Substitutions in a minibinder designed against a bacterial CoA-binding domain-containing protein

Target, CoA-binding domain-containing protein: MSSCELPSAKKADKNICKLLKNTKTIVVVGLSPKPHRASNQVAKYMQDKGYKIIPVYPREDEILGEKVYRSLDEIDFEVDIVDIFRKSEDTPPIVEKAVKLPGIKCVFLQESIKNNKSKEIAENAGIFYVEDKCIMVEHIRCEKEGLL

Starting minibinder: GASSEDIRRLIRIARRIMESILEAFRRGEISREELERLMVAFFRFLDRIKRLIRSSGLRNGQDFESQLYLIYHDFFRRADPNPFARDDDDYNR

In silico complex, binder last:
């Protein structure tokens, strides 16, 4: 694979931009409380941009000022995106739960996270599926192109 | 307030600091634990630059903030082969 240009130089995905424009609430599975972890900074970026962040993590009572849930099963309110920071082989059971959440519009697997079974589950449920992308980088691109 | 040129200079300095930390880690001069402590400190420095951008009132402040977040992103990708999924291993112990 040849070297890629800087992430901000690539053209925005219009379907992702439309999703982000119409999103209010993002569930972040694997949202670490540690500032040096990607999930923490990516979630912080989205929070700074006005999105409501719902952390799902096995520890802590609060992350980024938000109540922490232990699993998707505990979420009984409407959410727009489930953004997943879990290793690829662990994602199918998470996606099975995510596609059943009230109001769900998209299941989003972060950069380097991809799974054919997870894709199949989401698509069979009719839910927009994204994998192997960083939601923060996509948001930056959409913002730069005026698509939000 | 800070000027656009002041901010551009700080962003260039931030990139150089990141490269130095990553090179030290690649060469085995610092441990994983020390890398993580340095990343926390470095990200606090980026947060101070972000606050300076916001207080400056610059027309292009949003673009500068995006550049800072792309530095975070570049750091994650280069510090760890599985940067976006690493915490997940703790779920299944």
């Amino acid at each position: 694979m040849s070297s890629c240009e800087l992430p901000s130089a690539k053209k925005a995905d219009k379907n992702i931009c439309k999703l982000l424009k119409n999103t209010k609430t993002i569930v972040v599975v694997g949202l670490s409380p540690k500032p040096h972890r990607a999930s923490n900074q990516v979630a912080k970026y989205m929070q700074d941009k006005g999105y409501k962040i719902i952390p799902v993590y096995p520890r802590e009572d609060e992350i980024l000022g938000e109540k922490v849930y232990r699993s998707l099963d505990e979420i009984d309110f409407e959410v727009d995106i489930v953004d997943i920071f879990r290793k690829s082989e662990d994602t199918p059971p998470i996606v099975e739960k995510a596609v059943k959440l009230p109001g769900i519009k998209c299941v989003f697997l972060q950069e380097s996270i991809k799974n054919n079974k997870s894709k199949e589950i989401a698509e069979n449920a009719g839910i927009f599926y994204v994998e192997d992308k960083c939601i923060m980088v996509e948001h930056i691109r959409c913002e730069k192109e005026g698509l939000l | 307030g800070a000027s656009s040129e002041d901010i551009r200079r700080l962003i260039r300095i931030a990139r150089r600091i990141m490269e130095s930390i990553l090179e030290a880690f690649r060469r085995g001069e610092i441990s994983r634990e020390e890398l993580e402590r340095l990343m926390v400190a470095f990200f606090r420095f980026l947060d101070r630059i972000k606050r300076l951008i916001r207080s400056s009132g610059l027309r292009n402040g949003q673009d500068f903030e995006s550049q800072l977040y792309l530095i975070y992103h570049d750091f994650f990708r280069r510090a760890d082969p599985n940067p976006f999924a690493r915490d997940d291993d703790d779920y299944n112990r």

All structures and effects on binding described here came from computation, not from measurement.

Trial 1. Y69L, in helix 3 of the binder, was predicted to impair binding. Tyr69 had rested against target Tyr45 and Met136 and formed a hydrogen bond with Asp48. Leucine kept the Tyr45 contact and reached Ile140, but it left Met136 and had no hydroxyl to offer Asp48. The new nonpolar contact may have been a poor exchange for those lost, and the starting design remained the current lead.

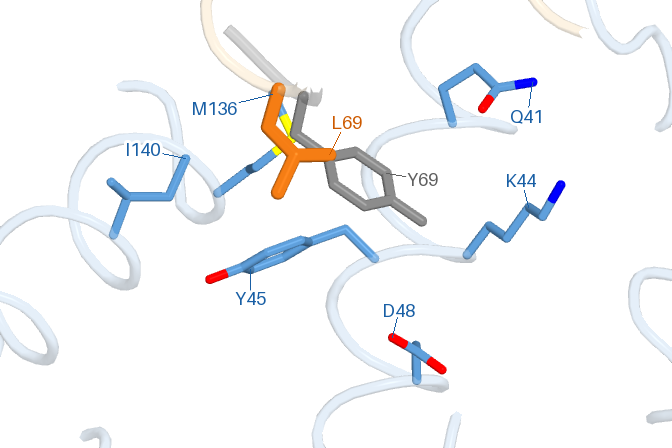
Y69L near target Tyr45, Asp48, Met136 and Ile140, with the old side chain in gray, the new one in orange and target residues in blue. Each close-up shows one of several predicted models, with close polar atoms joined by dashes; the description keeps to bonds found in a majority of the models.

Trial 2. S3T left predicted binding essentially unchanged. Neither serine nor threonine made a lasting contact with the target from this loop position near the binder's N terminus, so the added methyl group had no evident role. It was not retained.

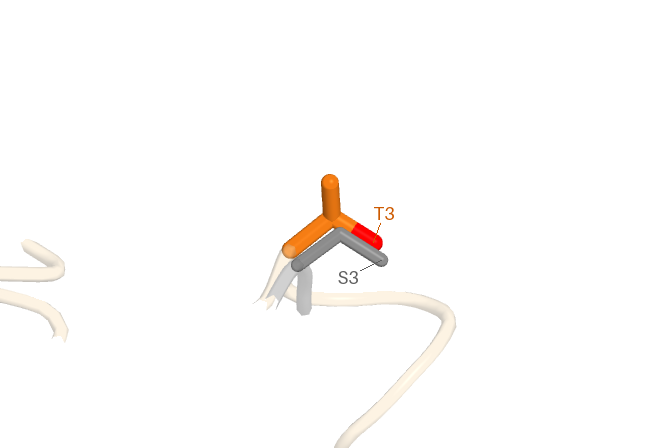
S3T, with no target residue near enough to be drawn.

Trial 3. H73Y+P81K+D89E was computed to be favorable. In helix 3, His73 had hydrogen-bonded to target Glu111 and lain against Cys134, Met136 and Val137. Tyrosine preserved these interactions and extended to Pro7. In the binder's C-terminal loop, position 81 stayed clear of the target and position 89 gave up a marginal contact with target Lys87. Elsewhere, binder Phe84 gained contact with target Cys134, and binder Asp90 formed a salt bridge with target Arg37. A larger ring with a polar tip plausibly suited the largely nonpolar patch beside Glu111, although the substitutions were not tested separately. All three were carried forward in what became the current lead.

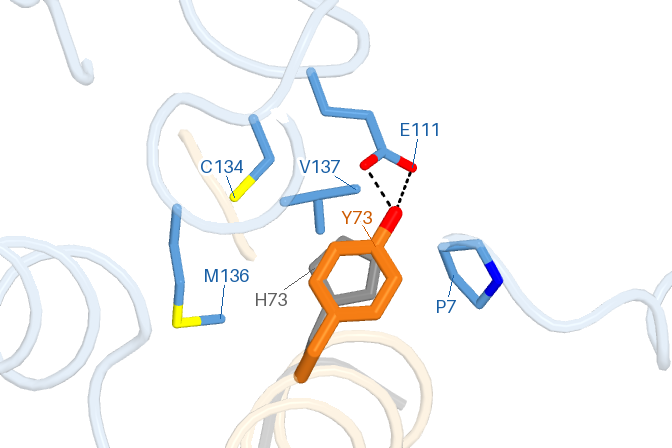
H73Y among target Pro7, Glu111, Cys134, Met136 and Val137.

Trial 4. R77A was expected to reduce affinity. Arg77, one turn along helix 3 from Tyr73, had formed a salt bridge with target Glu111, whereas the short, uncharged alanine made no persistent contact. Binder Phe84 and Ala85 also lost their respective contacts with target Cys134 and Ile113. Arginine may therefore have both complemented the acidic residue and helped seat the adjoining loop. It was kept.

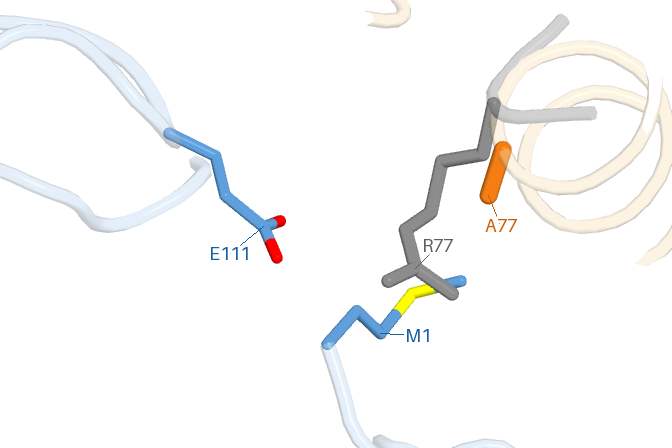
R77A with target Met1 and Glu111.

Trial 5. V40F+Y72I+D90Y made no appreciable difference to predicted binding. In helix 2, Phe40 settled against target Pro35, which valine had only grazed. In helix 3, Ile72 maintained the tyrosine's contact with target Gln41. Loop residue Asp90 had formed salt bridges with target Lys34 and Arg37 and a backbone hydrogen bond with Arg59; tyrosine instead lay against Tyr57 and Arg59. New packing may have offset the lost charge pairs, and the current lead stood.

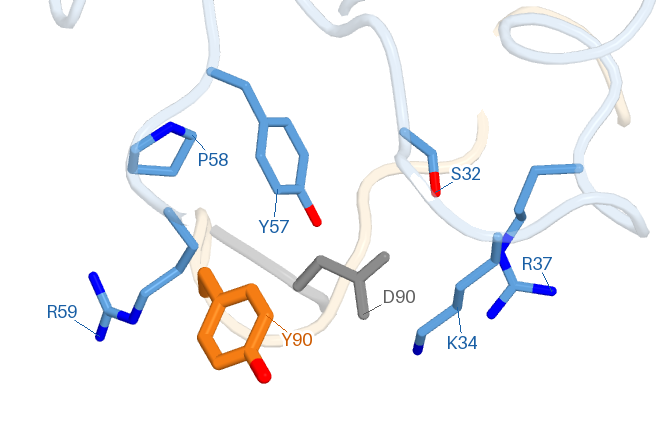
D90Y near target Lys34, Arg37, Tyr57 and Arg59.

Trial 6. With R15H+E36Q+F84L, the design was less likely to bind, by the model. His15, in helix 1, only brushed target Ser3. In helix 2, Gln36 lost the contact that glutamate had made with target His36. Loop residue Phe84 had nestled among target Ala38, Phe85, Gln110, Glu111 and Cys134, but leucine retained only Phe85 and shifted toward Ile113. Salt bridges from binder Asp47 and Lys50 also disappeared. Poorer filling of the site around position 84 was a plausible cause, though its share could not be separated from the others. The set was discarded.

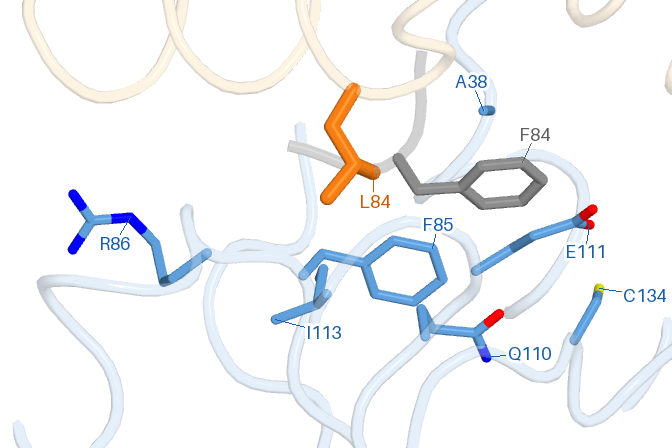
F84L among target Ala38, Phe85, Gln110, Glu111, Ile113 and Cys134.

Trial 7. D87L was computed to be roughly neutral. This loop aspartate had formed a salt bridge with target Arg37 and a hydrogen bond with Ser39, while leucine merely skimmed target Arg37, Arg86 and Lys87. Neighboring binder Asp88 lost its pairing with target Arg86 but gained contacts with Ser32 and Lys34. The loop seemed able to find alternative partners on this basic surface, and the substitution was not adopted.

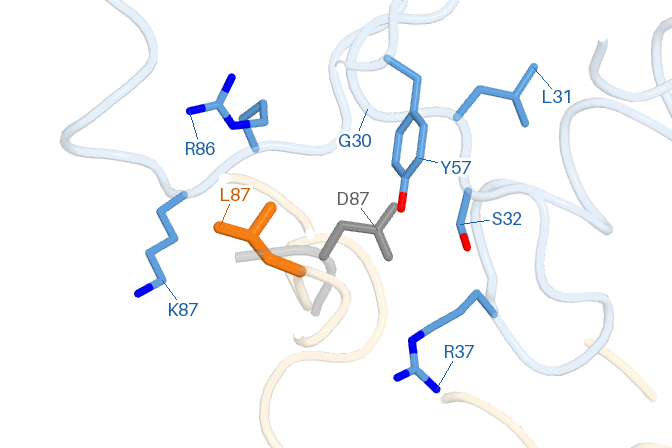
D87L near target Ser32, Arg37, Arg86 and Lys87.

Trial 8. P83M was predicted to impair binding. Both proline and methionine made only glancing contact with target Ala38 from this loop position, so the contacts did not explain the result. Proline restricts the backbone and might have helped orient the adjacent binder Phe84. Pro83 was retained.

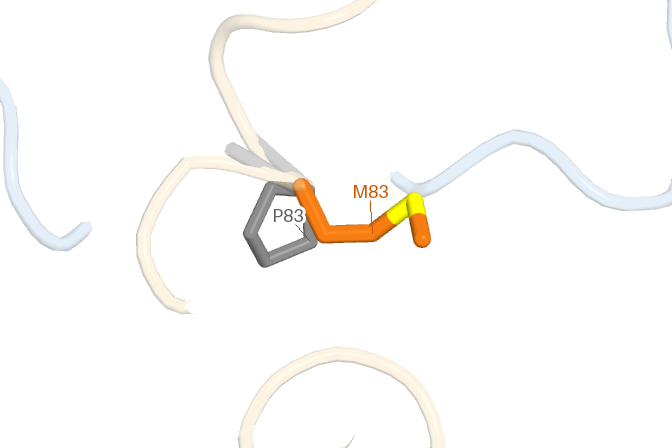
P83M, for which no target residue lies close enough to be shown.

Trial 9. D90Y, this time alone, had no clear effect on expected affinity. Tyrosine rested against target Tyr57 in place of the aspartate's salt bridges with Lys34 and Arg37 and its backbone hydrogen bond with Arg59. Binder Asp87 meanwhile switched from target Arg37 to Arg86, as it had in trial 5. These particular charge pairs appeared to be replaceable, and the current lead was unchanged.

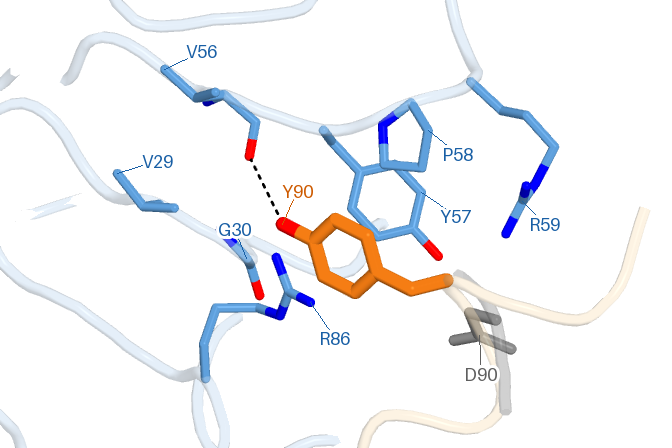
D90Y near target Tyr57, Pro58, Arg59 and Arg86.

Trial 10. Y73L+F76M+F84Y was about as likely to bind as the current lead, by the model. Leu73 touched only target Met136, giving up the tyrosine's broader packing and its hydrogen bond with Glu111. Met76, also in helix 3, kept the contacts with target Ala38 and Gln41 and added His36 and Arg37. Tyr84 occupied the same site as phenylalanine and formed its own hydrogen bond with Glu111. That bond may have compensated for the one lost at position 73, but no variant isolated it. None of the three was carried forward.

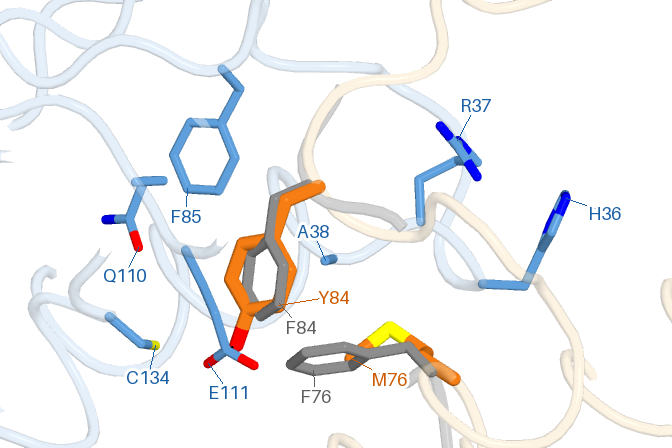
F84Y and F76M with target His36, Arg37, Ala38, Phe85, Glu111 and Cys134.

Trial 11. Q62R+L70F+F76H, all in helix 3, was computed to be unfavorable. Arg62 lay against target Glu143 as glutamine had, without forming a salt bridge. Phe70 kept the contact with target Ile140 and spread to Pro7, Ser8 and Val137. His76 stayed beside target Ala38, reached Arg37 and hydrogen-bonded to Gln41. On helix 2, however, binder Glu36 and Met39 left target His36, and binder Asp47 separated from target Lys44. Extra bulk at position 70 or polarity at 76 may have disturbed the fit of the helices, and the set was dropped.

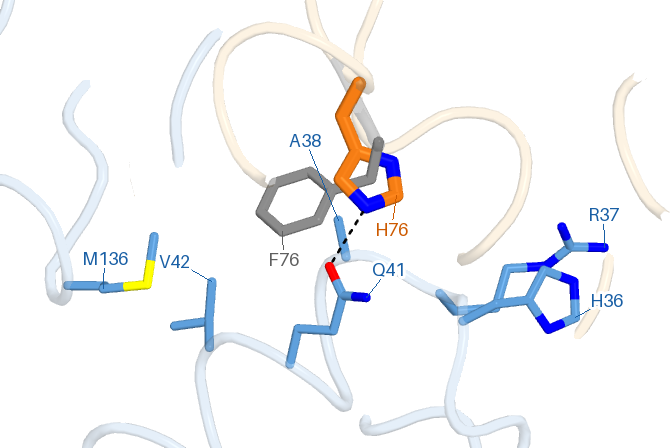
F76H near target Arg37, Ala38, Gln41, Val42 and Met136.

Trial 12. D47Q neither enhanced nor reduced expected affinity appreciably. Replacing this helix 2 aspartate with a neutral amide removed the salt bridge with target Lys44 and left only a faint contact with Gln41. Binder Glu36 and Met39 again lost target His36, while binder Phe43 gained target Pro35. The salt bridge thus seemed dispensable, and these losses alone were unlikely to explain trial 11. Asp47 stayed.

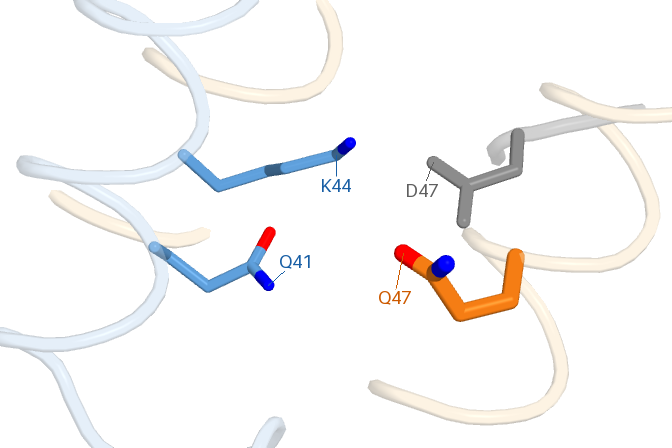
D47Q beside target Gln41 and Lys44.

Trial 13. Y69V produced no clear change in predicted binding. Valine lacked the hydrogen bond with target Asp48 but contacted Tyr45, Met136 and Ile140. Loss of that bond was therefore an insufficient explanation for the leucine result in trial 1. Valine's continued contact with Met136 may have mattered, although the two substitutions were made in different backgrounds. Tyr69 was kept.

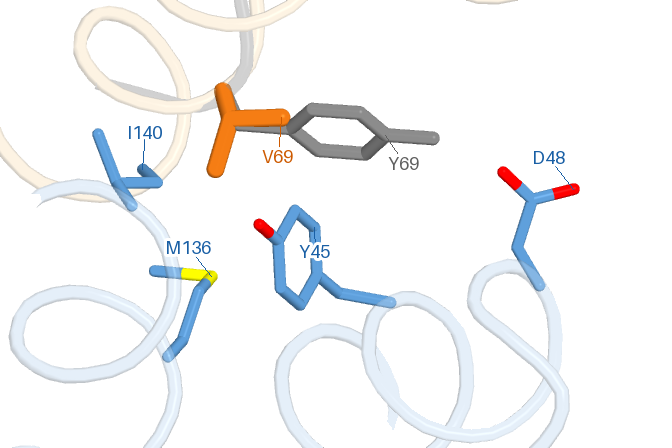
Y69V with target Tyr45, Asp48, Met136 and Ile140.

Trial 14. Y73F was expected to reduce affinity. Phenylalanine touched the same target residues as tyrosine (Pro7, Glu111, Cys134, Met136 and Val137) but could not hydrogen-bond to Glu111. Binder Phe84 also lost contact with target Cys134. Together with trial 10, where Tyr84 supplied a replacement bond, this suggested that Glu111 favored a nearby hydrogen-bond donor. The current lead kept Tyr73.

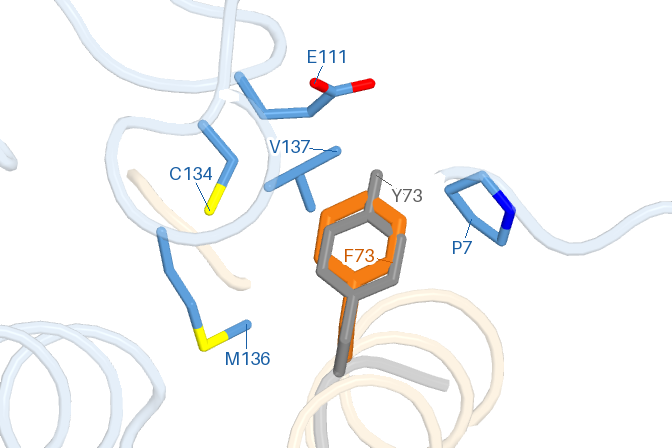
Y73F among target Pro7, Glu111, Cys134, Met136 and Val137.

Trial 15. E36D was predicted to improve binding. Glutamate at this helix 2 position had simply rested against target His36, whereas aspartate kept the contact and added a hydrogen bond. The shorter side chain probably placed its carboxylate better relative to the imidazole. Binder Asp87 also moved from target Arg37 to Arg86, but that shift had occurred without benefit in trials 5 and 9. The substitution was adopted.

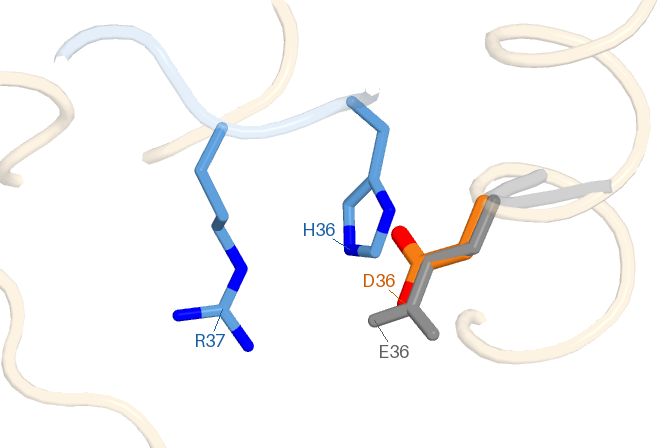
E36D beside target His36 and Arg37.

The best design overall carried E36D+H73Y+P81K+D89E. It was predicted to bind better than the starting design, and its interface was modelled with confidence.

Final minibinder: GASSEDIRRLIRIARRIMESILEAFRRGEISREELDRLMVAFFRFLDRIKRLIRSSGLRNGQDFESQLYLIYYDFFRRADKNPFARDDEDYNR

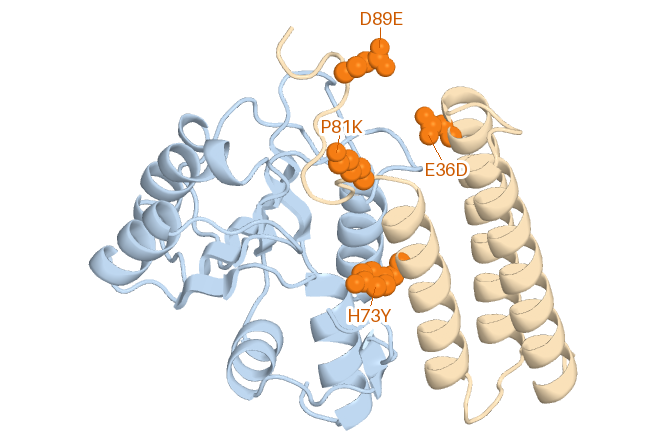
The final complex, with the target in pale blue, the binder in pale orange and side chains that differ from the start as orange spheres.

Overall, the predictions favored a binder that covered the target's nonpolar surface around Cys134, Met136 and Val137 while donating a hydrogen bond to Glu111. Tyrosine at binder position 73 did both, and an aromatic ring at 84 filled the neighboring site by target Ala38 and Phe85. They also favored a short acidic side chain at 36 facing target His36, proline at 83, and arginine over alanine at 77, although Arg77 showed no steady salt bridge in the final model. Tyrosine or valine served at 69 against target Tyr45, and position 76 carried a nonpolar side chain, phenylalanine or methionine, in every design that held its ground. The aspartates at 47, 87 and 90 could each be replaced without clear predicted cost. The substitutions to avoid, by the model, were leucine at 69, alanine at 77, methionine at 83 and removal of the hydroxyl at 73 without another donor for Glu111. Leucine at 84, phenylalanine at 70 and histidine at 76 were also suspect, but were tested only in combinations.